# Side-chain substitutions in a minibinder against a transposase

The target is an IS204/IS1001/IS1096/IS1165 transposase DDE domain-containing protein from Actinomycetes, and the sequence used may represent a single domain.

Target sequence: MTRPIRLKDADRACLRQIRQRCPELDRTTEYVRAFAVMMTERQGHRLEHWLTTIEGDDLPALRSLTVGMRRDQDAITNGLTLTYSSGAVEGAVTRAKAVKRAMYGRANLDLLRKRILAKT

The site is a largely helical surface of nonpolar side chains bordered by charged ones. The starting design, a 70-residue minibinder, lays two helices against it.

Starting sequence: DDDDDDEDEDDDLSRALRRLLAKLYLVLAEQLKKYARRFARAGDDPDIARLVRAFAGRIEDVARDWFARN

Structure prediction before any mutation:
Amino acid sequence: MTRPIRLKDADRACLRQIRQRCPELDRTTEYVRAFAVMMTERQGHRLEHWLTTIEGDDLPALRSLTVGMRRDQDAITNGLTLTYSSGAVEGAVTRAKAVKRAMYGRANLDLLRKRILAKT
Amino acid sequence: DDDDDDEDEDDDLSRALRRLLAKLYLVLAEQLKKYARRFARAGDDPDIARLVRAFAGRIEDVARDWFARN
């Protein structure tokens, strides 16, 4: 989502009241925003805390999602943090390649590459 | 047909992460719908329940659109 949801001033005040009265909604909203920030700001190091916080909460739909994310946690963390920083970390390129292989597996990456090339 | 270069692997990884974010938005929409039904049954504030439901619909539309693009 690249555009924020536009709200009139009256709707904004009502939304603030809803979040105050619905703690589960307020927490869910913050979890989704925090993940979007991790993705946009490439802060994959925050994923462990994000998962732990949700797992301590009573939000069954989010808990169900985090089970799958825990299985792929290292790959998701590295996918969230892939950045090219001049001179910052020499091994960043090597880790990115290892993460892609771990996240998708060699066969999965080859399949994705073939599908993209065939589309031309 | 805009096949640019070898960055397609990074674009596919980025698409996978955006699809995960879309799934998170769908979870948010479902929670909003559950709260709207709960508020409507309690009778505390039917206007809030209606607004929450409309907000959930907008979030669901955005998530569905992102999922369809990726």

Every structure and every verdict on binding below comes from computation, not from measurement. Each trial modifies the best design so far and is compared with it. Substitutions are always in the binder, and the contact partners named are always in the target.

(1) The first trial is Asp10Val + Ala16Val + Leu17Lys + Leu24Trp. Asp10 forms a salt bridge with target Lys100, Ala16 has no regular partner, Leu17 meets Met39, Gly79 and Leu80, and Leu24 sits among Val32, Phe35, Trp50 and Leu65. The variant comes out behind in the prediction. It cannot be placed reliably on the target, perhaps because a charge and a bulky ring replace two leucines in nonpolar surroundings.

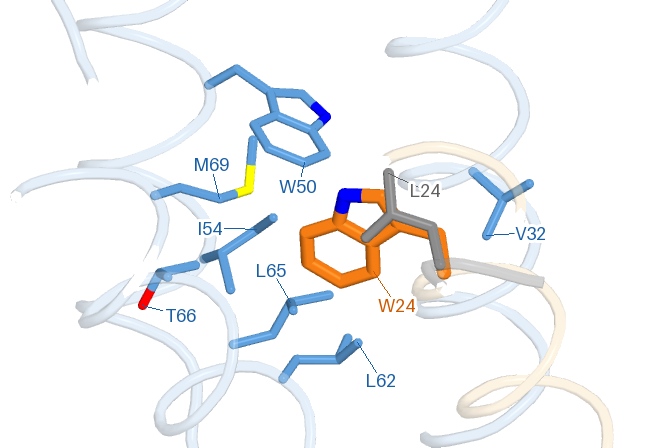
Leu24Trp near target Val32, Trp50 and Leu65, with the old side chain gray, the new one orange and target residues blue. Only one of the repeated predictions is pictured each time, with dashes for its possible hydrogen bonds; some don't hold up in repeat predictions, and the text doesn't count them.

(2) Asp1Asn + Leu21Ile + Leu28Ala + Phe39Gly alters the free terminal residue and three first-helix positions. Leu21 touches target Phe35, Ala36 and Met39, Leu28 touches Thr28 and Thr29, and Phe39 touches Arg21. The result is expected to be a weaker binder. No dependable arrangement emerges, and the loss of nonpolar surface at positions 28 and 39 is one possible cause.

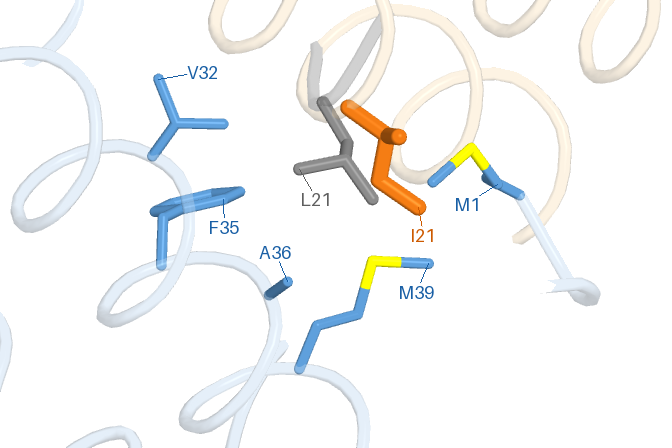
Leu21Ile, overlaid on the earlier pose, near target Phe35, Ala36 and Met39.

(3) Leu17Val shortens the first-helix side chain facing target Met39, Gly79 and Leu80. It is expected to enhance affinity and is carried forward. Valine keeps these partners and adds Phe35, while binder Asp12 gains Arg113. A compact nonpolar group probably fits more easily here, close to the target backbone at Gly79.

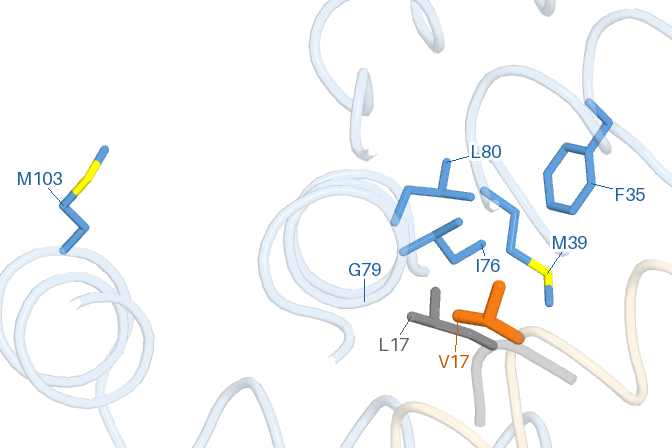
Leu17Val among target Phe35, Met39, Gly79 and Leu80.

(4) Leu13Gln + Ala16Ile + Tyr35Val lies within the first helix. Leu13 now contacts target Asn78, Gly79, Leu109 and Leu112, Ala16 contacts Ile116, and Tyr35 contacts Ile18, Cys22 and Leu25. The combination comes out ahead in the prediction and becomes the best design so far. Gln13 and Ile16 only graze the region around Ala75, and Val35 retains Cys22. The binder shifts, bringing its Val17 onto Ile76, Lys23 onto Leu65 and Phe39 onto Ile18, while its Asp12 and Arg18 lose contacts. The benefit may lie in this reseating, which cannot be assigned to one substitution.

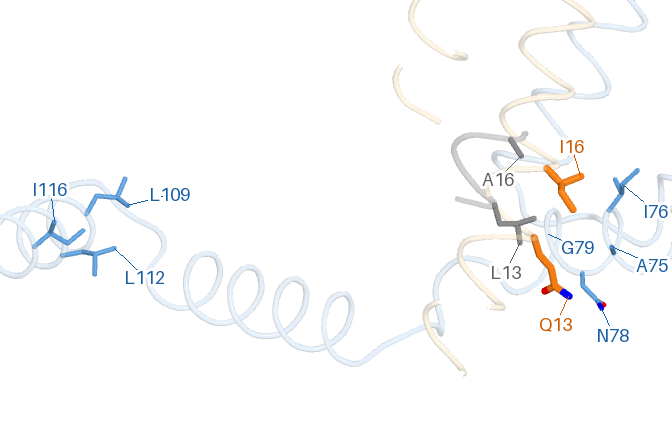
Leu13Gln + Ala16Ile with target Ala75, Ile76, Asn78 and Gly79.

(5) Leu32Pro replaces a first-helix leucine resting on target Leu25. The variant is expected to be a much weaker binder. Its position on the target becomes uncertain, probably because proline, lacking a backbone amide hydrogen, disrupts the helix that carries most of the interface.

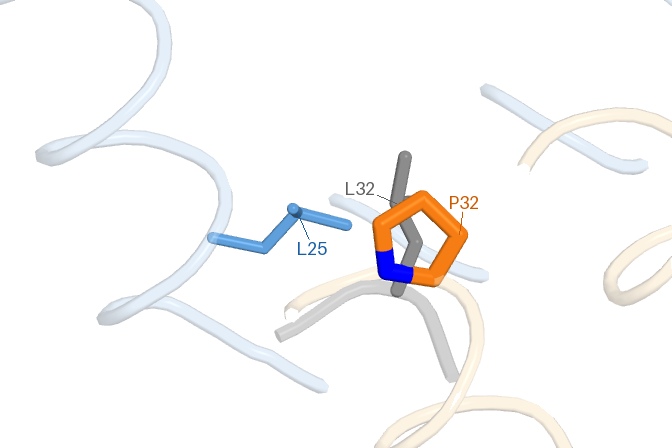
Leu32Pro, overlaid on the earlier pose, beside target Leu25.

(6) In Tyr25Asn + Leu32Gln + Arg58Lys, the original tyrosine contacts target Val32, the leucine contacts Leu25, and the second-helix arginine has no consistent partner. This trial falls far behind in the prediction. The complex cannot be modelled with confidence, plausibly because polar amides are poor replacements for side chains that cover nonpolar target residues.

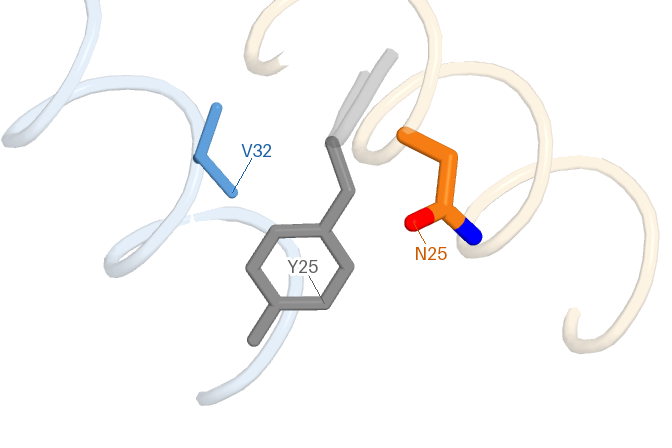
Tyr25Asn, overlaid on the earlier pose, beside target Val32.

(7) Val17Lys changes the residue surrounded by target Phe35, Met39, Ile76, Gly79 and Leu80. It is expected to reduce affinity sharply. No reliable placement is found, and the likely cost is burying a long, charged side chain with no acidic partner. The same lysine may have contributed to the outcome of trial 1.

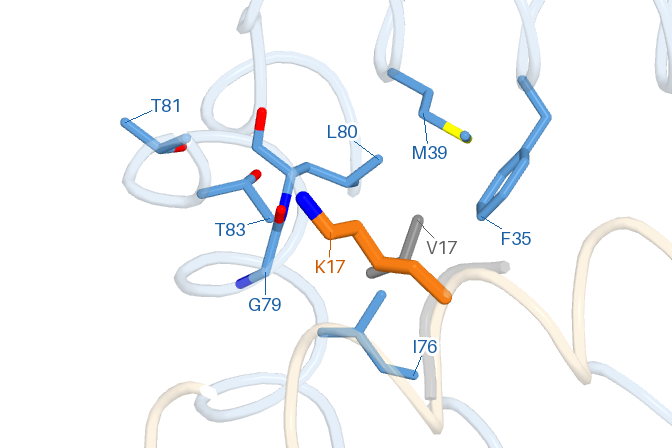
Val17Lys, overlaid on the earlier pose, among target Phe35, Met39, Ile76 and Leu80.

(8) Ile16Met + Val17Tyr + Leu21Met + Leu28Tyr involves that pocket again, along with Ile16 (lightly on target Ala75 and Ile76), Leu21 (on Phe35, Ala36 and Met39) and Leu28 (on Thr28). Together they are expected to hurt greatly. Yet both methionines find nonpolar partners, Tyr17 hydrogen-bonds to the backbone of Ile76, Gly79 and Leu80, and Tyr28 to Thr29. The binder moves, so that its Leu20 leaves Phe35 and Met69 and its Gln31 loses a hydrogen bond to Thr28. The larger side chains may gain their contacts by displacing their neighbours.

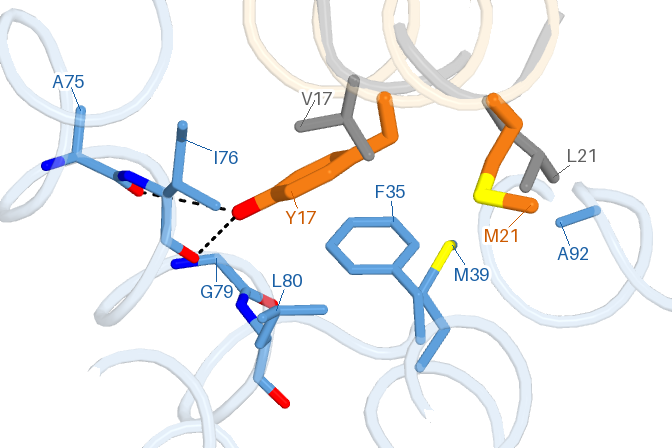
Val17Tyr + Leu21Met near target Phe35, Met39 and Leu80, with the old binder overlaid on the new pose.

(9) Glu7Tyr affects an early first-helix residue that only brushes target Gly87 and Ala88. Predicted binding is essentially unchanged, and the substitution is not kept. Tyr7 finds no lasting partner. A shift brings binder Tyr25, Leu28 and Phe55 against Val99, Met103 and Ala102 respectively, but these contacts yield no evident advantage.

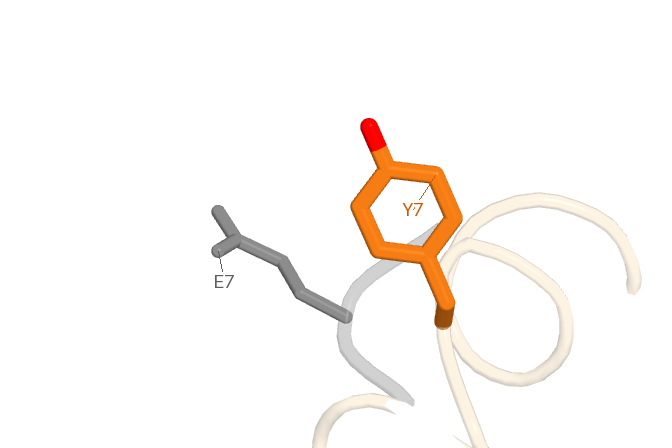
Glu7Tyr, with the old binder overlaid on the new pose and no target residue near enough to draw.

(10) Asp12Arg + Leu51Arg + Trp66Leu + Ala68Arg mainly concerns the second helix. Leu51 lies against target Asp11, Trp66 skims Met39, and the other two have no steady partners. The variant is expected to be a stronger binder, and all four substitutions are carried forward. Arg51 forms a salt bridge with Asp11, Leu66 meets Ala92 and Arg95, and Arg12 and Arg68 remain unengaged. In the shifted pose, binder Arg18 gains Ala92, Tyr25 gains Val99 and Leu28 gains Thr29. Pairing an acidic target residue with arginine is a plausible contributor, although the trial does not isolate it.

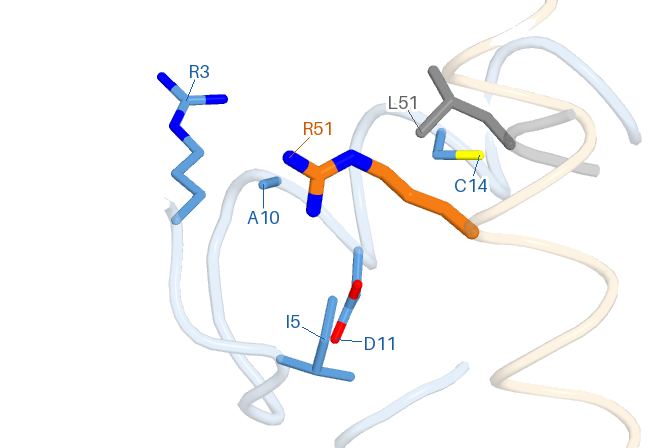
Leu51Arg near target Ala10, Asp11 and Cys14.

(11) Val52Leu enlarges a second-helix residue touching target Ile18. It comes out about level in the prediction, so valine stays. Leucine holds the same partner, and binder Val35 gains Leu25 as Phe55 loses Ala102. The position seems to accept either aliphatic side chain.

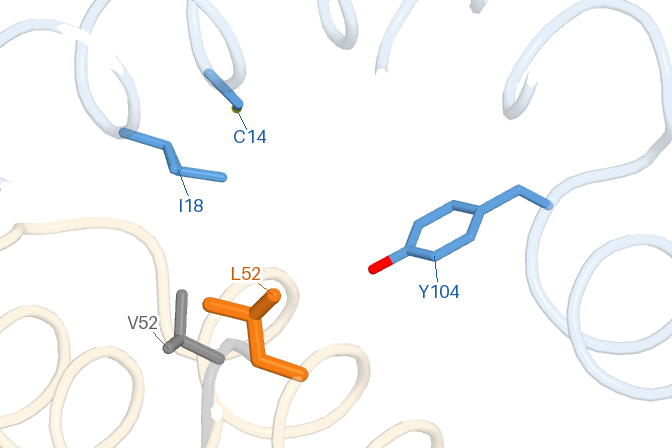
Val52Leu with target Cys14, Ile18 and Tyr104.

(12) Asp45Asn removes a charge from the connecting loop, at a residue without sustained target contact. No appreciable effect on affinity is expected, and it is not adopted. Asn45 is equally unengaged, which probably explains the indifference, although binder Arg51 adds some packing against Asp11.

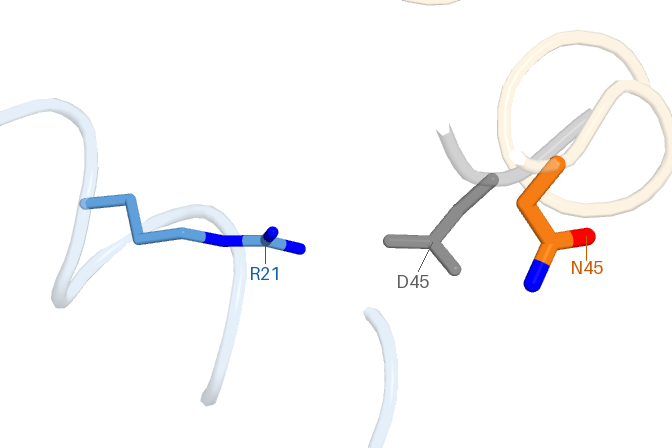
Asp45Asn near target Arg21.

(13) Gln31Asn + Asp44Glu + Ile48Val makes three conservative exchanges. Gln31 hydrogen-bonds to target Thr28, loop residue Asp44 pairs with Arg21, and Ile48 touches Cys14 and Ile18. The prediction is roughly a tie, leaving the best design so far in place. The hydrogen bond, the salt bridge and the contacts of position 48 all survive, suggesting that chemical character matters more here than exact length.

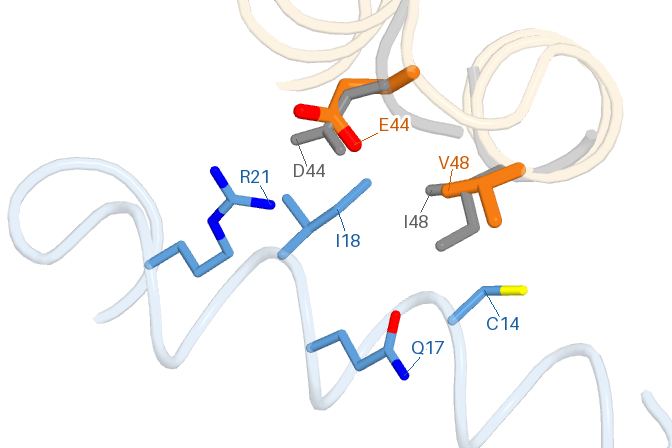
Ile48Val + Asp44Glu with target Cys14, Ile18 and Arg21.

(14) Tyr25Trp enlarges the first-helix ring lying against target Val32 and Val99. The substitution is expected to reduce affinity. Tryptophan keeps both valines and adds Ala96, but binder Asp65 loses its packing against Arg95. The larger ring may crowd this target helix and disturb its fit to the binder's second helix.

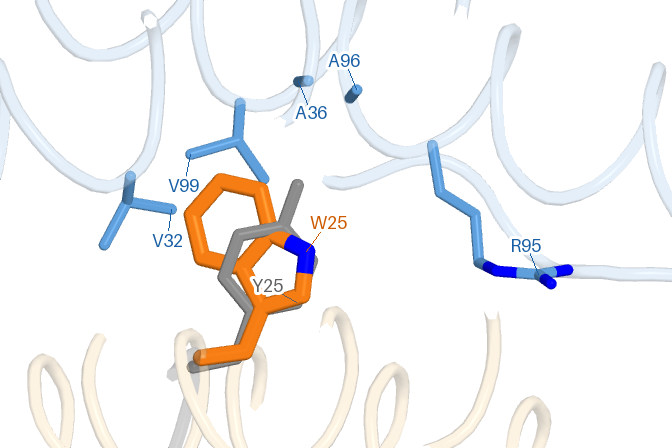
Tyr25Trp among target Val32, Arg95, Ala96 and Val99.

(15) Phe39Val + Arg51Val + Arg58His replaces the ring on target Ile18 and Arg21, the arginine paired with Asp11, and an arginine that grazes Ile5, Arg6, Leu7 and Asp11. A weaker binder is expected. Val39 has no regular contact, and in an altered pose Val51 meets Arg113, His58 brushes Ile116, and binder Val52 leaves Ile18. Losing the aromatic contact, the salt bridge or both could account for the result.

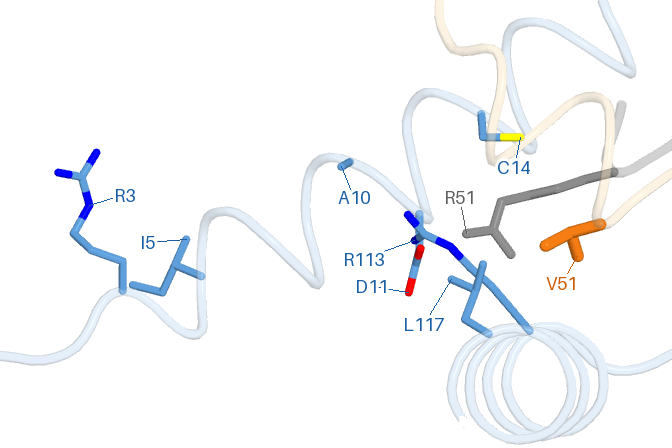
Arg51Val with target Asp11, Cys14 and Arg113.

(16) Before Asp10Tyr + Phe39Ile + Ile59Gly, Asp10 rests on target Tyr84, Phe39 covers Ile18 and Arg21, and Ile59 has no steady target partner. The set comes out behind in the prediction. Tyr10 reaches Leu82 and Ile39 scarcely reaches Ile18, while binder Arg18, Tyr25 and Leu28 lose Ala92, Val99 and Met103. Beyond the missing ring at position 39, glycine may loosen the second helix.

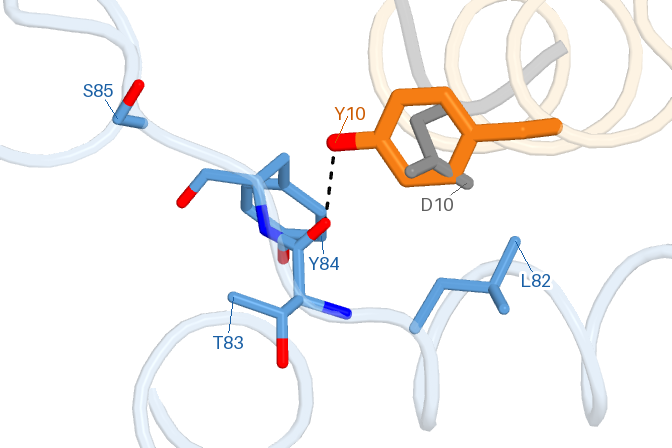
Asp10Tyr beside target Leu82 and Tyr84.

(17) Ile48Leu moves the branch point of a second-helix side chain contacting target Cys14 and Ile18. It is expected neither to help nor to hurt, and isoleucine is retained. Leucine keeps both partners, although binder Phe55 loses Ala102. As in trial 13, this position appears tolerant of different aliphatic shapes.

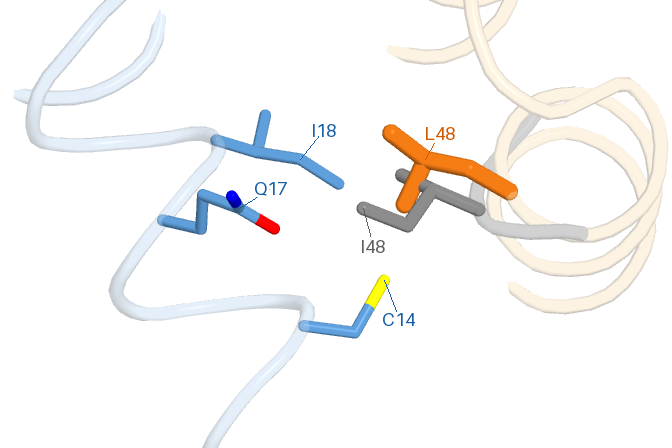
Ile48Leu with target Cys14, Gln17 and Ile18.

(18) Leu21Arg + Val35Ile + Phe55Arg spans both helices. Leu21 contacts target Phe35 and Met39, Val35 contacts Ile18 and Cys22, and Phe55 contacts Leu15, Ala102 and Met103. The combination is expected to hurt. Arg21 of the binder keeps only Met39, Ile35 meets Cys22 and Leu25, and Arg55 disengages, while a shift costs binder Arg18 and Leu28 contacts. Placing charges against two nonpolar patches is the likeliest explanation.

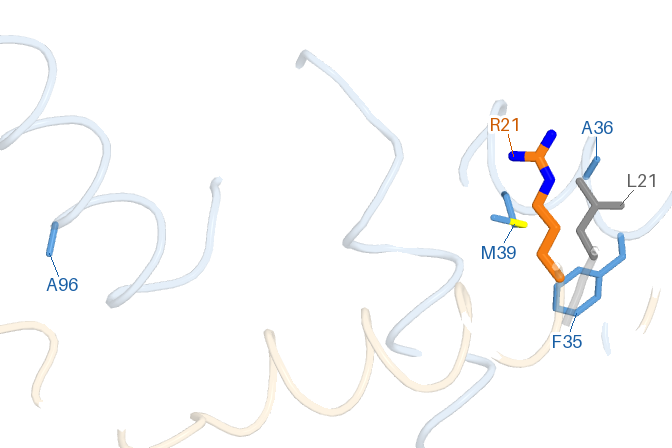
Leu21Arg near target Phe35, Ala36 and Met39.

(19) Ser14Ile + Arg18Gln + Val35Ile changes first-helix residues that respectively graze target Val89, lie against Ala88 and Ala92, and touch Ile18 and Cys22. The variant finishes behind in the prediction. Ile14 reaches Tyr84 and Ile35 again trades Ile18 for Leu25, while Gln18 keeps only a faint contact with Ala88 and binder Asp65 loses its packing against Arg95. A looser hold on that target helix may be responsible, though Ile35, shared with trial 18, could also contribute.

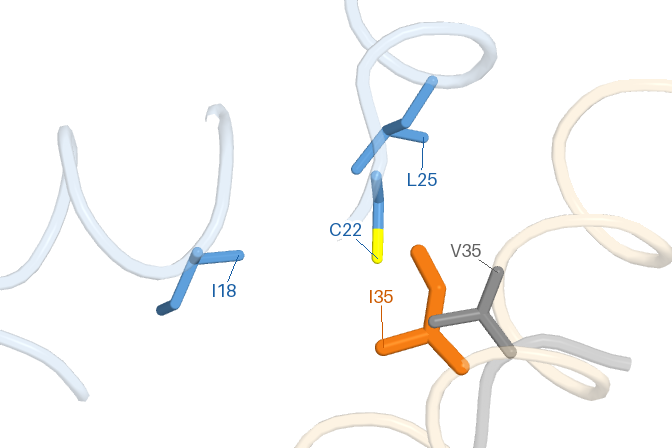
Val35Ile with target Ile18, Cys22 and Leu25.

The best design overall is that of trial 10, which carries Asp12Arg + Leu13Gln + Ala16Ile + Leu17Val + Tyr35Val + Leu51Arg + Trp66Leu + Ala68Arg. It is expected to be a much stronger binder than the starting design, and its interface is modelled with confidence.

Final sequence: DDDDDDEDEDDRQSRIVRRLLAKLYLVLAEQLKKVARRFARAGDDPDIARRVRAFAGRIEDVARDLFRRN

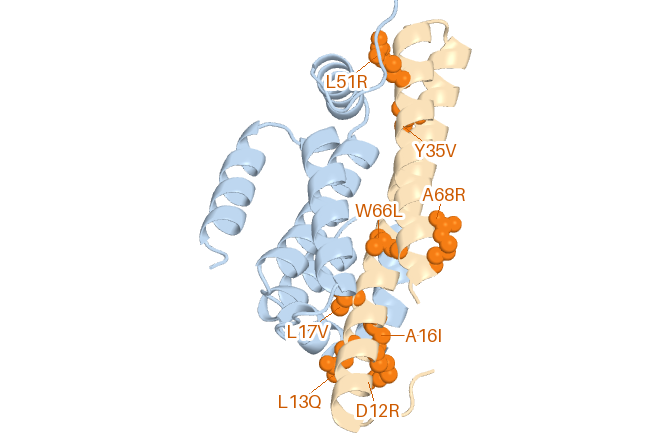
The final complex, with the target pale blue, the binder pale orange and side chains that differ from the start as orange spheres.

For this target, the predictions favor an unbroken first helix with a nonpolar face. Binder Val17, Leu20, Leu21 and Leu24 gather around target Phe35, and binder Val27, Leu28, Leu32, Val35 and Phe39 extend that face toward target Ile18. Single substitutions give the firmest preferences: valine over leucine, and especially over lysine, at position 17, and tyrosine over tryptophan at 25. On the second helix, positions 48 and 52 accept more than one aliphatic residue. Combined substitutions suggest, less firmly, keeping phenylalanine at 39 and 55.

Around this core, the favored design matches target charges, pairing binder Asp44 with Arg21, Arg51 with Asp11 and Asp65 with Arg95. It also offers an amide at position 31 to target Thr28, and sets Arg18 and Leu66 against target Ala92. The predictions argue against proline within the first helix and, mostly from combined substitutions, against charged or polar groups on the nonpolar patches and larger rings that add contacts at their neighbours' expense.